# A nanobody on the surface loops of a mycobacterial amidase

The starting design is a 125-residue nanobody that rests its CDR2 and CDR3 loops against an amidase from Mycobacterium sp. 852002-40037_SCH5390672. All structures and binding effects here are computed rather than measured, and may be mistaken.

Target, possibly a single domain of the protein: MLRKQPAAVLAVSVLLLAACSQSRPVATTAAPTTAMSTAPAAPVHGNQVAIDGFAFEPASVTVAAGTTVTWTNRDEEPHTVAASDGSFHSPGMGTGATFAHTFSTAGTFDYVCSIHPMMRGTVVVTG

Starting nanobody: QVQLVESGGGSVQAGGSLRLSCAASGSTSSVNVYGWFRQAPGKEREGVAALYPAYDFTYYADSVKGRFTVSLDNAKNTVYLQMNSLKPEDTALYYCAAVDSSGGRVNRVSSYDYWGQGTQVTVSA

Predicted starting complex, target first:
């Protein structure tokens, strides 16, 4: 007669290890290759900002007063460009959408994605 | 603090339509993203559609674009998935999901904190 013996294992069940994932990402100690950073930075044109990987690239751009800055969303998720002082706010931007704003007054303009507020950027406008 | 209850599943022949409902309750005004996921037998749960209420933005997996539509009725706190031109490969258990934080990748299970129990959709040839 075969008996299922129980008990002894209950305590081990919780492979909660997921939380402290020992799963080291497959660390390739190889020098960083452009292939791994598939979206290093959008070509920097001084007045263009890419939204990619939940980040504004470049995070800081410096332009002269009168310059129009253009944002382009490369993520599948929607994003916005929302000035912290309220002076500009894009609509929701789907993949490939652009938003442009002309900066006529010198100053420093911090902004975020209002959907993902940890995404931060800055436009420095020189007079 | 968000509860989700799906309904509207059933059996339909290929080419048919079904509308799934996800009744949301609790702190629904805090929800930033609603998602629809599905899990076919023997497969991983996969993202199907999502909706960002504050921006009326929608996401669709390539396999369902043009056939499925996600929408929200704010008055009823109910998310819908309208499924048209159904195919046998759409057969799956369909789940509603939600998150009240900023979220992450829209089609990732780990981006969502609240889940319903699922409703079965079966599409026969």
């Amino acid at each position: 007669m075969l008996r299922k013996q129980p008990a002894a294992v209950l305590a081990v069940s919780v492979l909660l290890l997921a939380a402290c994932s020992q799963s080291r990402p497959v660390a390739t100690t190889a020098a960083p290759t452009t292939a791994m950073s598939t979206a290093p930075a959008a070509p920097v044109h001084g007045n263009q900002v890419a939204i990619d990987g939940f980040a504004f690239e470049p995070a800081s751009v410096t332009v002269a007063a009168g310059t129009t800055v253009t944002w382009t969303n490369r993520d599948e998720e929607p994003h916005t460009v929302a000035a912290s002082d309220g002076s500009f706010h894009s609509p929701g931007m789907g993949t490939g959408a652009t938003f442009a704003h002309t900066f006529s007054t010198a100053g420093t303009f911090d902004y975020v994605c209002s959907i993902h507020p940890m995404m931060r950027g800055t436009v420095v406008v020189t007079g | 603090q968000v509860q989700l209850v799906e309904s509207g599943g059933g059996s339909v022949q290929a080419g048919g339509s079904l509308r799934l409902s996800c009744a949301a309750s609790g702190s629904t005004s805090s929800v930033n993203v609603y998602g629809w996921f599905r899990q076919a037998p023997g497969k991983e749960r996969e993202g199907v559609a999502a909706l960002y209420p504050a921006y009326d933005f929608t996401y669709y997996a390539d396999s369902v674009k043009g056939r499925f539509t996600v929408s929200l009725d704010n008055a009823k706190n109910t998310v819908y998935l309208q499924m048209n031109s159904l195919k046998p490969e759409d057969t799956a258990l369909y789940y509603c999901a939600a998150v009240d934080s900023s979220g992450g990748r829209v089609n990732r299970v780990s981006s969502y904190d609240y889940w319903g129990q699922g409703t079965q959709v079966t599409v026969s040839a």

Residues are numbered sequentially along each chain, with no antibody scheme. In the binder's CDR2, Y52 packs against target P78 and I115, Y55 against I115, F57 against P78 and G94, and Y59 against E76. In CDR3, S102 meets target H116, V106 meets E77, and R105 lies on F54 while forming salt bridges with D75 and E77.

Each mutant is built on the running best and compared with it. Substitutions are always in the binder.

## The CDR2 aromatics and the flanking loops

We begin with Y55→W and N107→Y together. Y55 hydrogen-bonds to target S114 and packs on I115, while N107, in CDR3, only grazes E76. This variant is predicted to be a stronger binder than the starting design, and becomes the running best.

W55 loses the hydrogen bond but spreads across target T80, G92 and I115, and Y107 still only grazes E76. Binder Y59 gains packing on P78 and a hydrogen bond to the E76 backbone. The broader indole may help, but we cannot divide the credit between the substitutions.

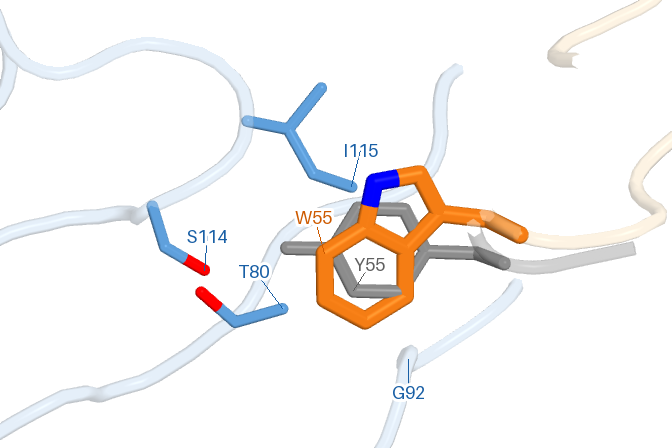
Y55→W beside target T80, G92, S114 and I115, with the old side chain gray, the new one orange and target residues blue. The close-ups each come from a single predicted structure, whose polar contacts are dashed; the description keeps to bonds found in a majority of the models.

F57→D replaces a ring that now lies across target P78, G92 and G94. The change greatly decreases predicted affinity, and the model cannot place the binder reliably. Glycines leave backbone exposed for a flat ring to cover, and a short, charged aspartate is probably a poor substitute.

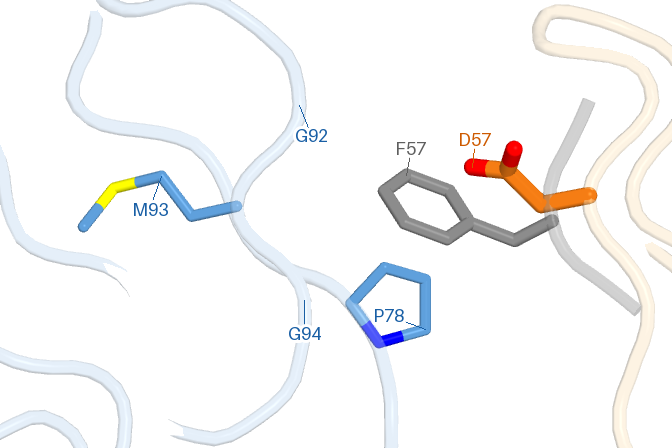
F57→D laid onto the earlier pose, with target P78, G92, M93 and G94.

V106→I lengthens a CDR3 residue whose backbone hydrogen-bonds to target E77. Under this substitution, predicted binding is essentially unaffected, so valine stays. Isoleucine keeps the bond and packs on E76 and E77, suggesting room for an extra methylene but little reward for it.

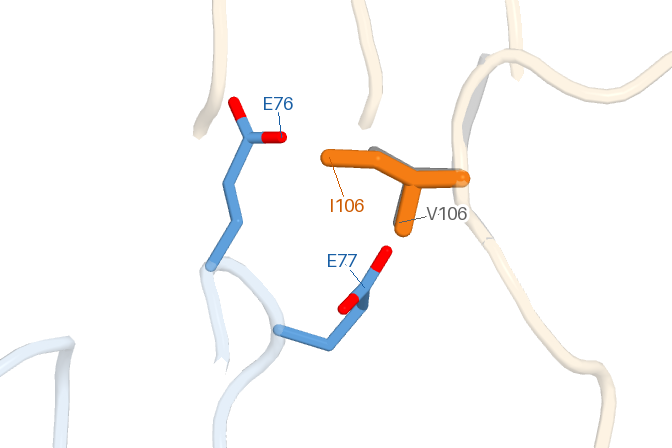
V106→I near target E76 and E77, with the old binder laid onto the new pose.

In CDR1, N32→D alters a residue in glancing contact with target I115. Here the binder ends up binding worse in the model. D32 makes no lasting contact, binder Y59 loses its E76 hydrogen bond and P78 packing, and S102 comes off H116. A charge near the nonpolar I115 may unsettle the neighboring loops.

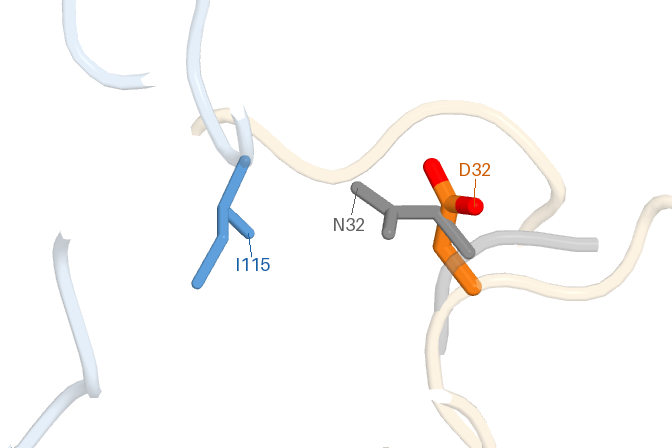
N32→D beside target I115.

## The P78 patch and the CDR3 rim

The next mutant pairs F57→L with S102→F. F57 covers target P78, G92 and G94, and S102 packs against H116 and M118. The pair leaves the nanobody a much weaker predicted binder, without a dependable binding pose. Losing one ring or crowding in another could each be responsible.

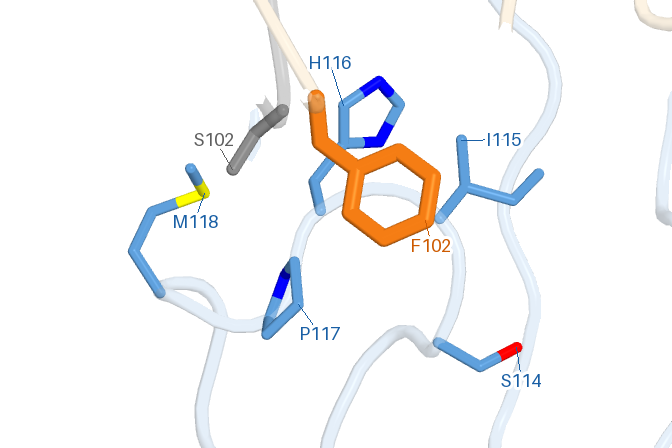
S102→F with target S114, I115, H116, P117 and M118.

F57→I with S102→T puts β-branched side chains at those same sites, over P78 and beside H116. The computation gives far weaker binding and no settled placement. Threonine is a modest change from serine, which casts suspicion on position 57, though neither substitution is isolated.

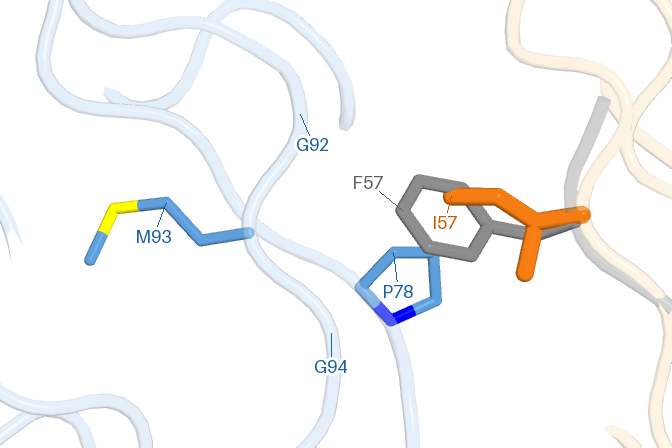
F57→I laid onto the earlier pose, with target P78, G92, M93 and G94.

Y107→I changes a residue that only brushes target E76. This variant is predicted to bind much more weakly than the running best, and its position on the target becomes uncertain. So light a contact does not explain the loss. Both asparagine and tyrosine permit a defined complex, so perhaps β-branching here distorts CDR3.

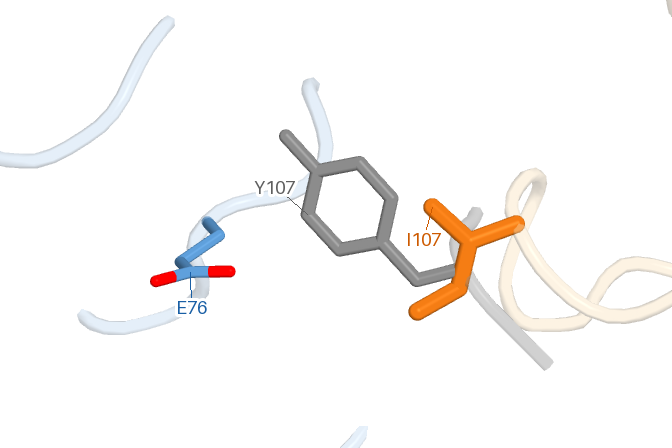
Y107→I beside target E76.

Now F57→L comes alone, again removing the ring from target P78, G92 and G94. It sharply decreases predicted affinity, and no reliable pose emerges. Leucine is thus enough to account for the earlier result with S102→F. Since leucine is also hydrophobic, the patch seems to need the ring's flat shape and reach.

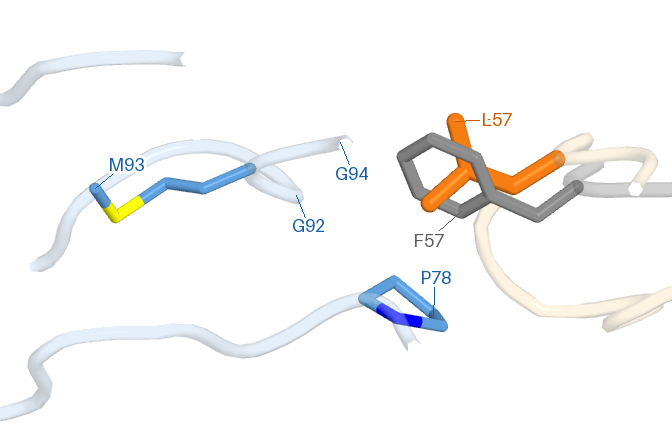
F57→L with target P78, G92, M93 and G94.

W55→S and F57→S shrink both the indole on target T80, G92 and I115 and the phenyl ring on P78, G92 and G94. Under this pair, predicted binding is far worse, with no convincing complex. Serines presumably leave much of the surface uncovered, but we learn nothing separate about position 55.

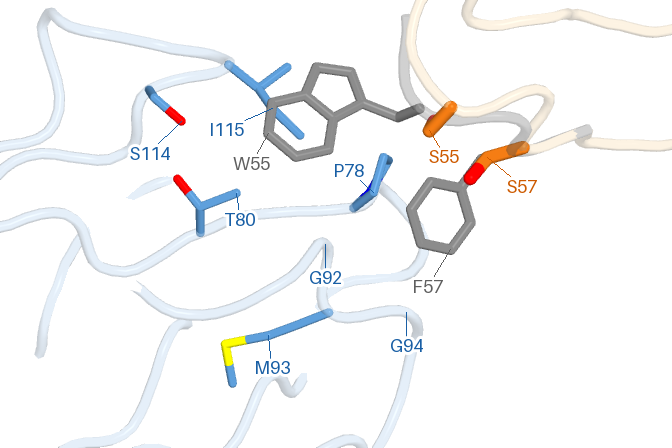
W55→S and F57→S laid onto the earlier pose, with target P78, T80, G92, G94 and I115.

## The acidic stretch from D75 to E77

V106→K puts a positive charge on the residue whose backbone bonds to target E77. The binder ends up binding far worse in the prediction, and cannot be positioned with confidence. Nearby acids evidently do not guarantee a useful salt bridge. Valine and isoleucine may hold the backbone in a bonding shape that flexible lysine does not.

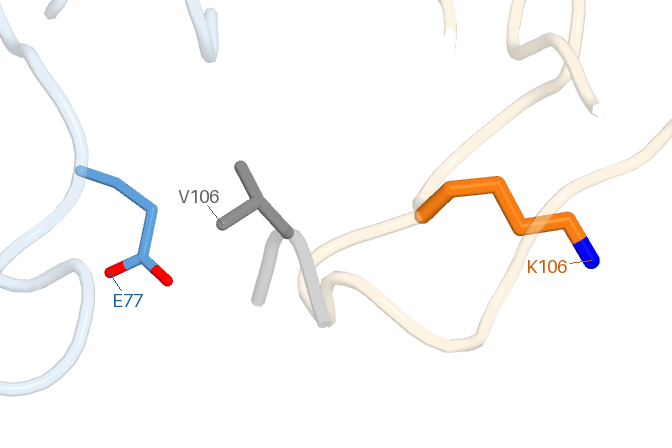
V106→K laid onto the earlier pose, with target E77.

Y59→N shortens a CDR2 residue that packs on target E76, E77 and P78 and hydrogen-bonds to the E76 backbone. It leaves the nanobody a stronger predicted binder, and this mutant becomes the running best.

N59 keeps the hydrogen bond without the packing. Binder W55 trades its contacts with T80 and G92 for a hydrogen bond to S114, and S102 leaves M118. The smaller residue may let CDR2 settle more favorably, even with less packing.

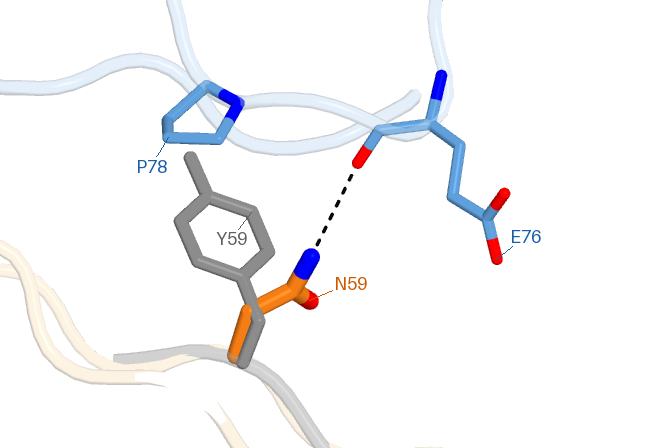
Y59→N near target E76 and P78, with the old binder laid onto the new pose.

R105→Y replaces the arginine that lies on target F54 and forms salt bridges with D75 and E77. Computed binding is far weaker, and the pose is no longer trustworthy. Tyrosine could in principle pack on F54, but it lacks the positive charge that probably suits this acidic stretch.

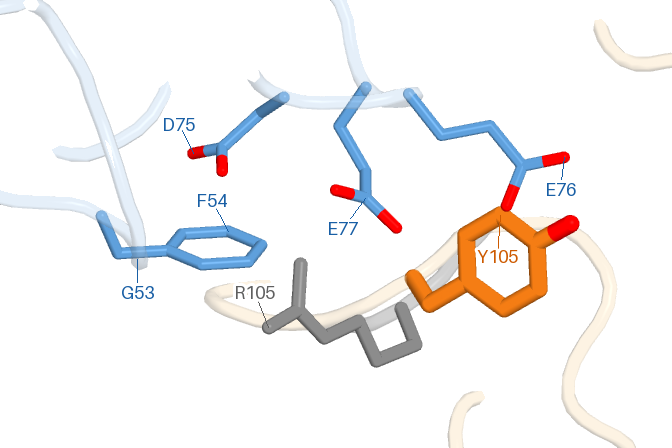
R105→Y laid onto the earlier pose, with target F54, D75, E76 and E77.

N59→Y with V99→I restores the tyrosine in place of the asparagine bonded to the target E76 backbone, and enlarges a CDR3 residue with no lasting target contact. The variant is a much weaker predicted binder than the running best.

The binder shifts, Y59 only skims E76, and I99 stays off the target. W55 regains T80 but loses its S114 bond, while V106 and Y107 lose packing on E77 and E76, respectively. Undoing Y59→N presumably costs something, and I99 may add to that by disturbing CDR3.

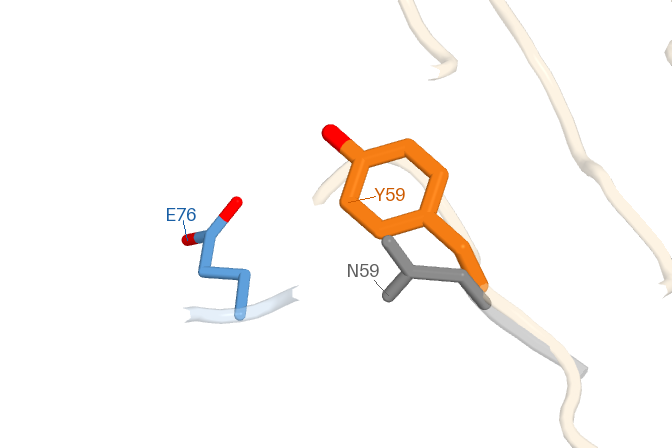
N59→Y near target E76, with the old binder laid onto the new pose.

## From P78 across to I115 and H116

F57→N puts a small amide in place of the ring, which now spans target P78, G92, M93 and G94. The change greatly decreases predicted affinity. N57 reaches only P78, leaving the glycine-containing loop bare. As with aspartate and leucine, the likely problem is the missing aromatic face.

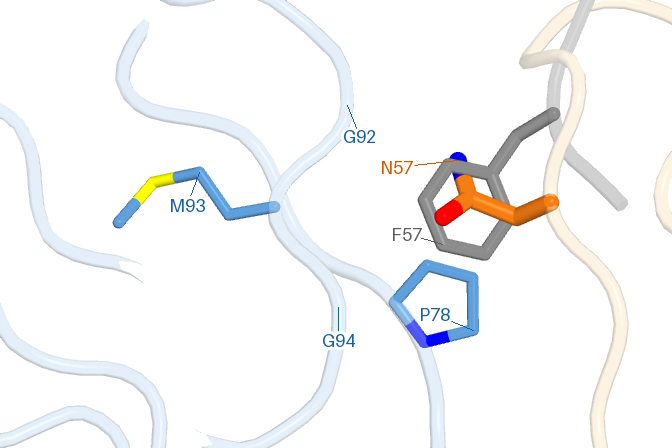
F57→N with target P78, G92, M93 and G94.

G103→P alters a CDR3 glycine that just brushes target H116. Under this substitution, predicted binding is better, and the mutant is carried forward as the running best. P103 packs against H116 and makes a backbone hydrogen bond to it. Proline probably both supplies a contact surface and stiffens the loop in a suitable shape.

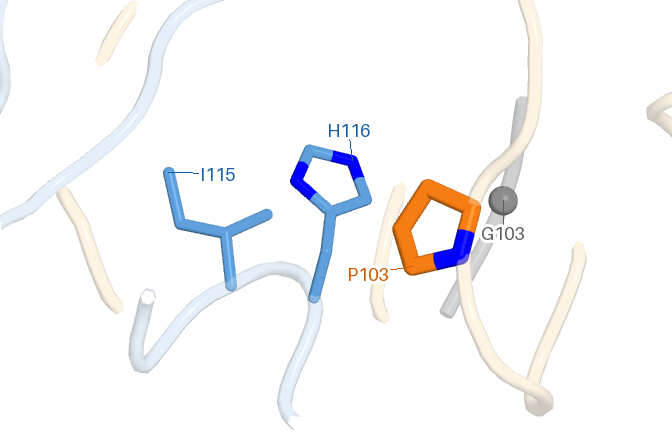
G103→P with target I115 and H116.

Y52→L removes the CDR2 ring that bridges target P78 and I115. The binder ends up with far worse modelled binding. L52 touches only I115, and the pose moves. Binder N59 gains P78, P103 slides from H116 to I115, and G104 bonds through its backbone to H116, while F57 loses G94 and V106 loses E76. Tyrosine's span probably keeps the binder aligned on both target loops.

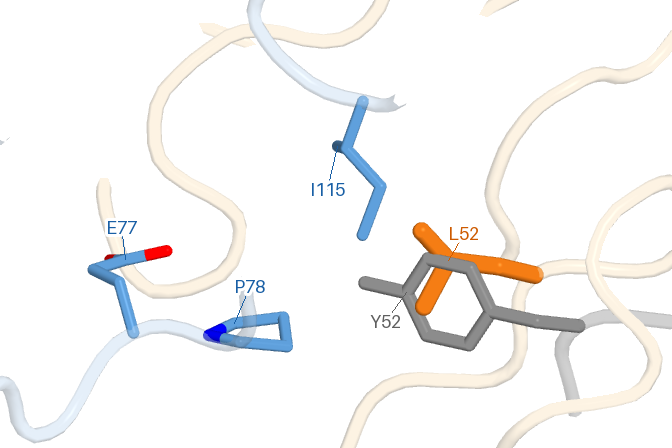
Y52→L with target E77, P78 and I115.

V106→Y enlarges the residue that packs on target E76 and E77 and bonds to E77 through its backbone. It leaves the nanobody a weaker predicted binder. Y106 keeps its E77 contacts but loses E76, as does binder Y107, and W55 parts from S114. This again suggests a site suited to a compact, β-branched side chain.

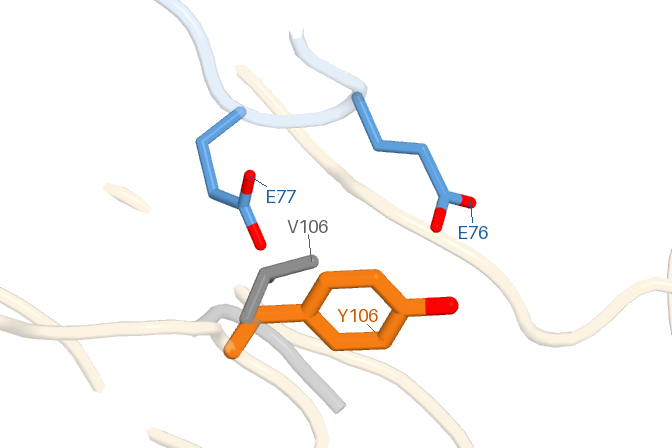
V106→Y with target E76 and E77.

P103→K replaces the proline that packs on and hydrogen-bonds to target H116. The computed result is much weaker binding. K103 finds no stable contact and the binder shifts. Its S102 picks up a hydrogen bond to H116, but F57 loses G92 and V106 loses E76. Lysine probably lacks both proline's rigidity and the compactness that proline and glycine share.

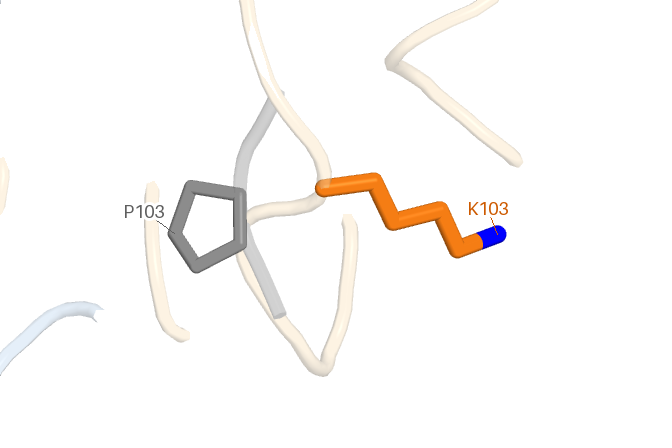
P103→K, with the old binder laid onto the new pose and no target residue close enough to draw.

## The whole interface

The best design overall carries Y55→W, Y59→N, G103→P and N107→Y. It is predicted to bind far better than the starting nanobody, with a confidently modelled interface.

Its sequence: QVQLVESGGGSVQAGGSLRLSCAASGSTSSVNVYGWFRQAPGKEREGVAALYPAWDFTNYADSVKGRFTVSLDNAKNTVYLQMNSLKPEDTALYYCAAVDSSPGRVYRVSSYDYWGQGTQVTVSA

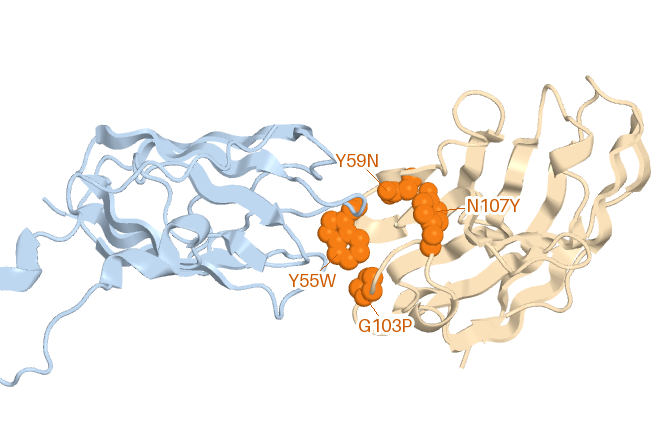
The whole final complex, with the target pale blue, the binder pale orange and side chains that differ from the start as orange spheres.

In CDR2, the predictions favor broad aromatic faces: Y52 bridging target P78 and I115, and F57 covering P78 and G92 to G94. W55 sits on S114 and I115, though its benefit is never separated from that of Y107, which rests on E76. At position 59, a small asparagine bonded to the E76 backbone is preferred to tyrosine.

In CDR3, they favor proline at 103 against target H116, and valine or isoleucine at 106 with its backbone bonded to E77. Arginine is preferred to tyrosine at 105, although the final model shows it packing on F54 without the earlier salt bridges.

The predictions argue against giving up the rings at 52 and 57, even for leucine. They also disfavor lysine at 103 or 106, tyrosine at 106, isoleucine at 107 and aspartate at 32, so even lightly contacting positions need care.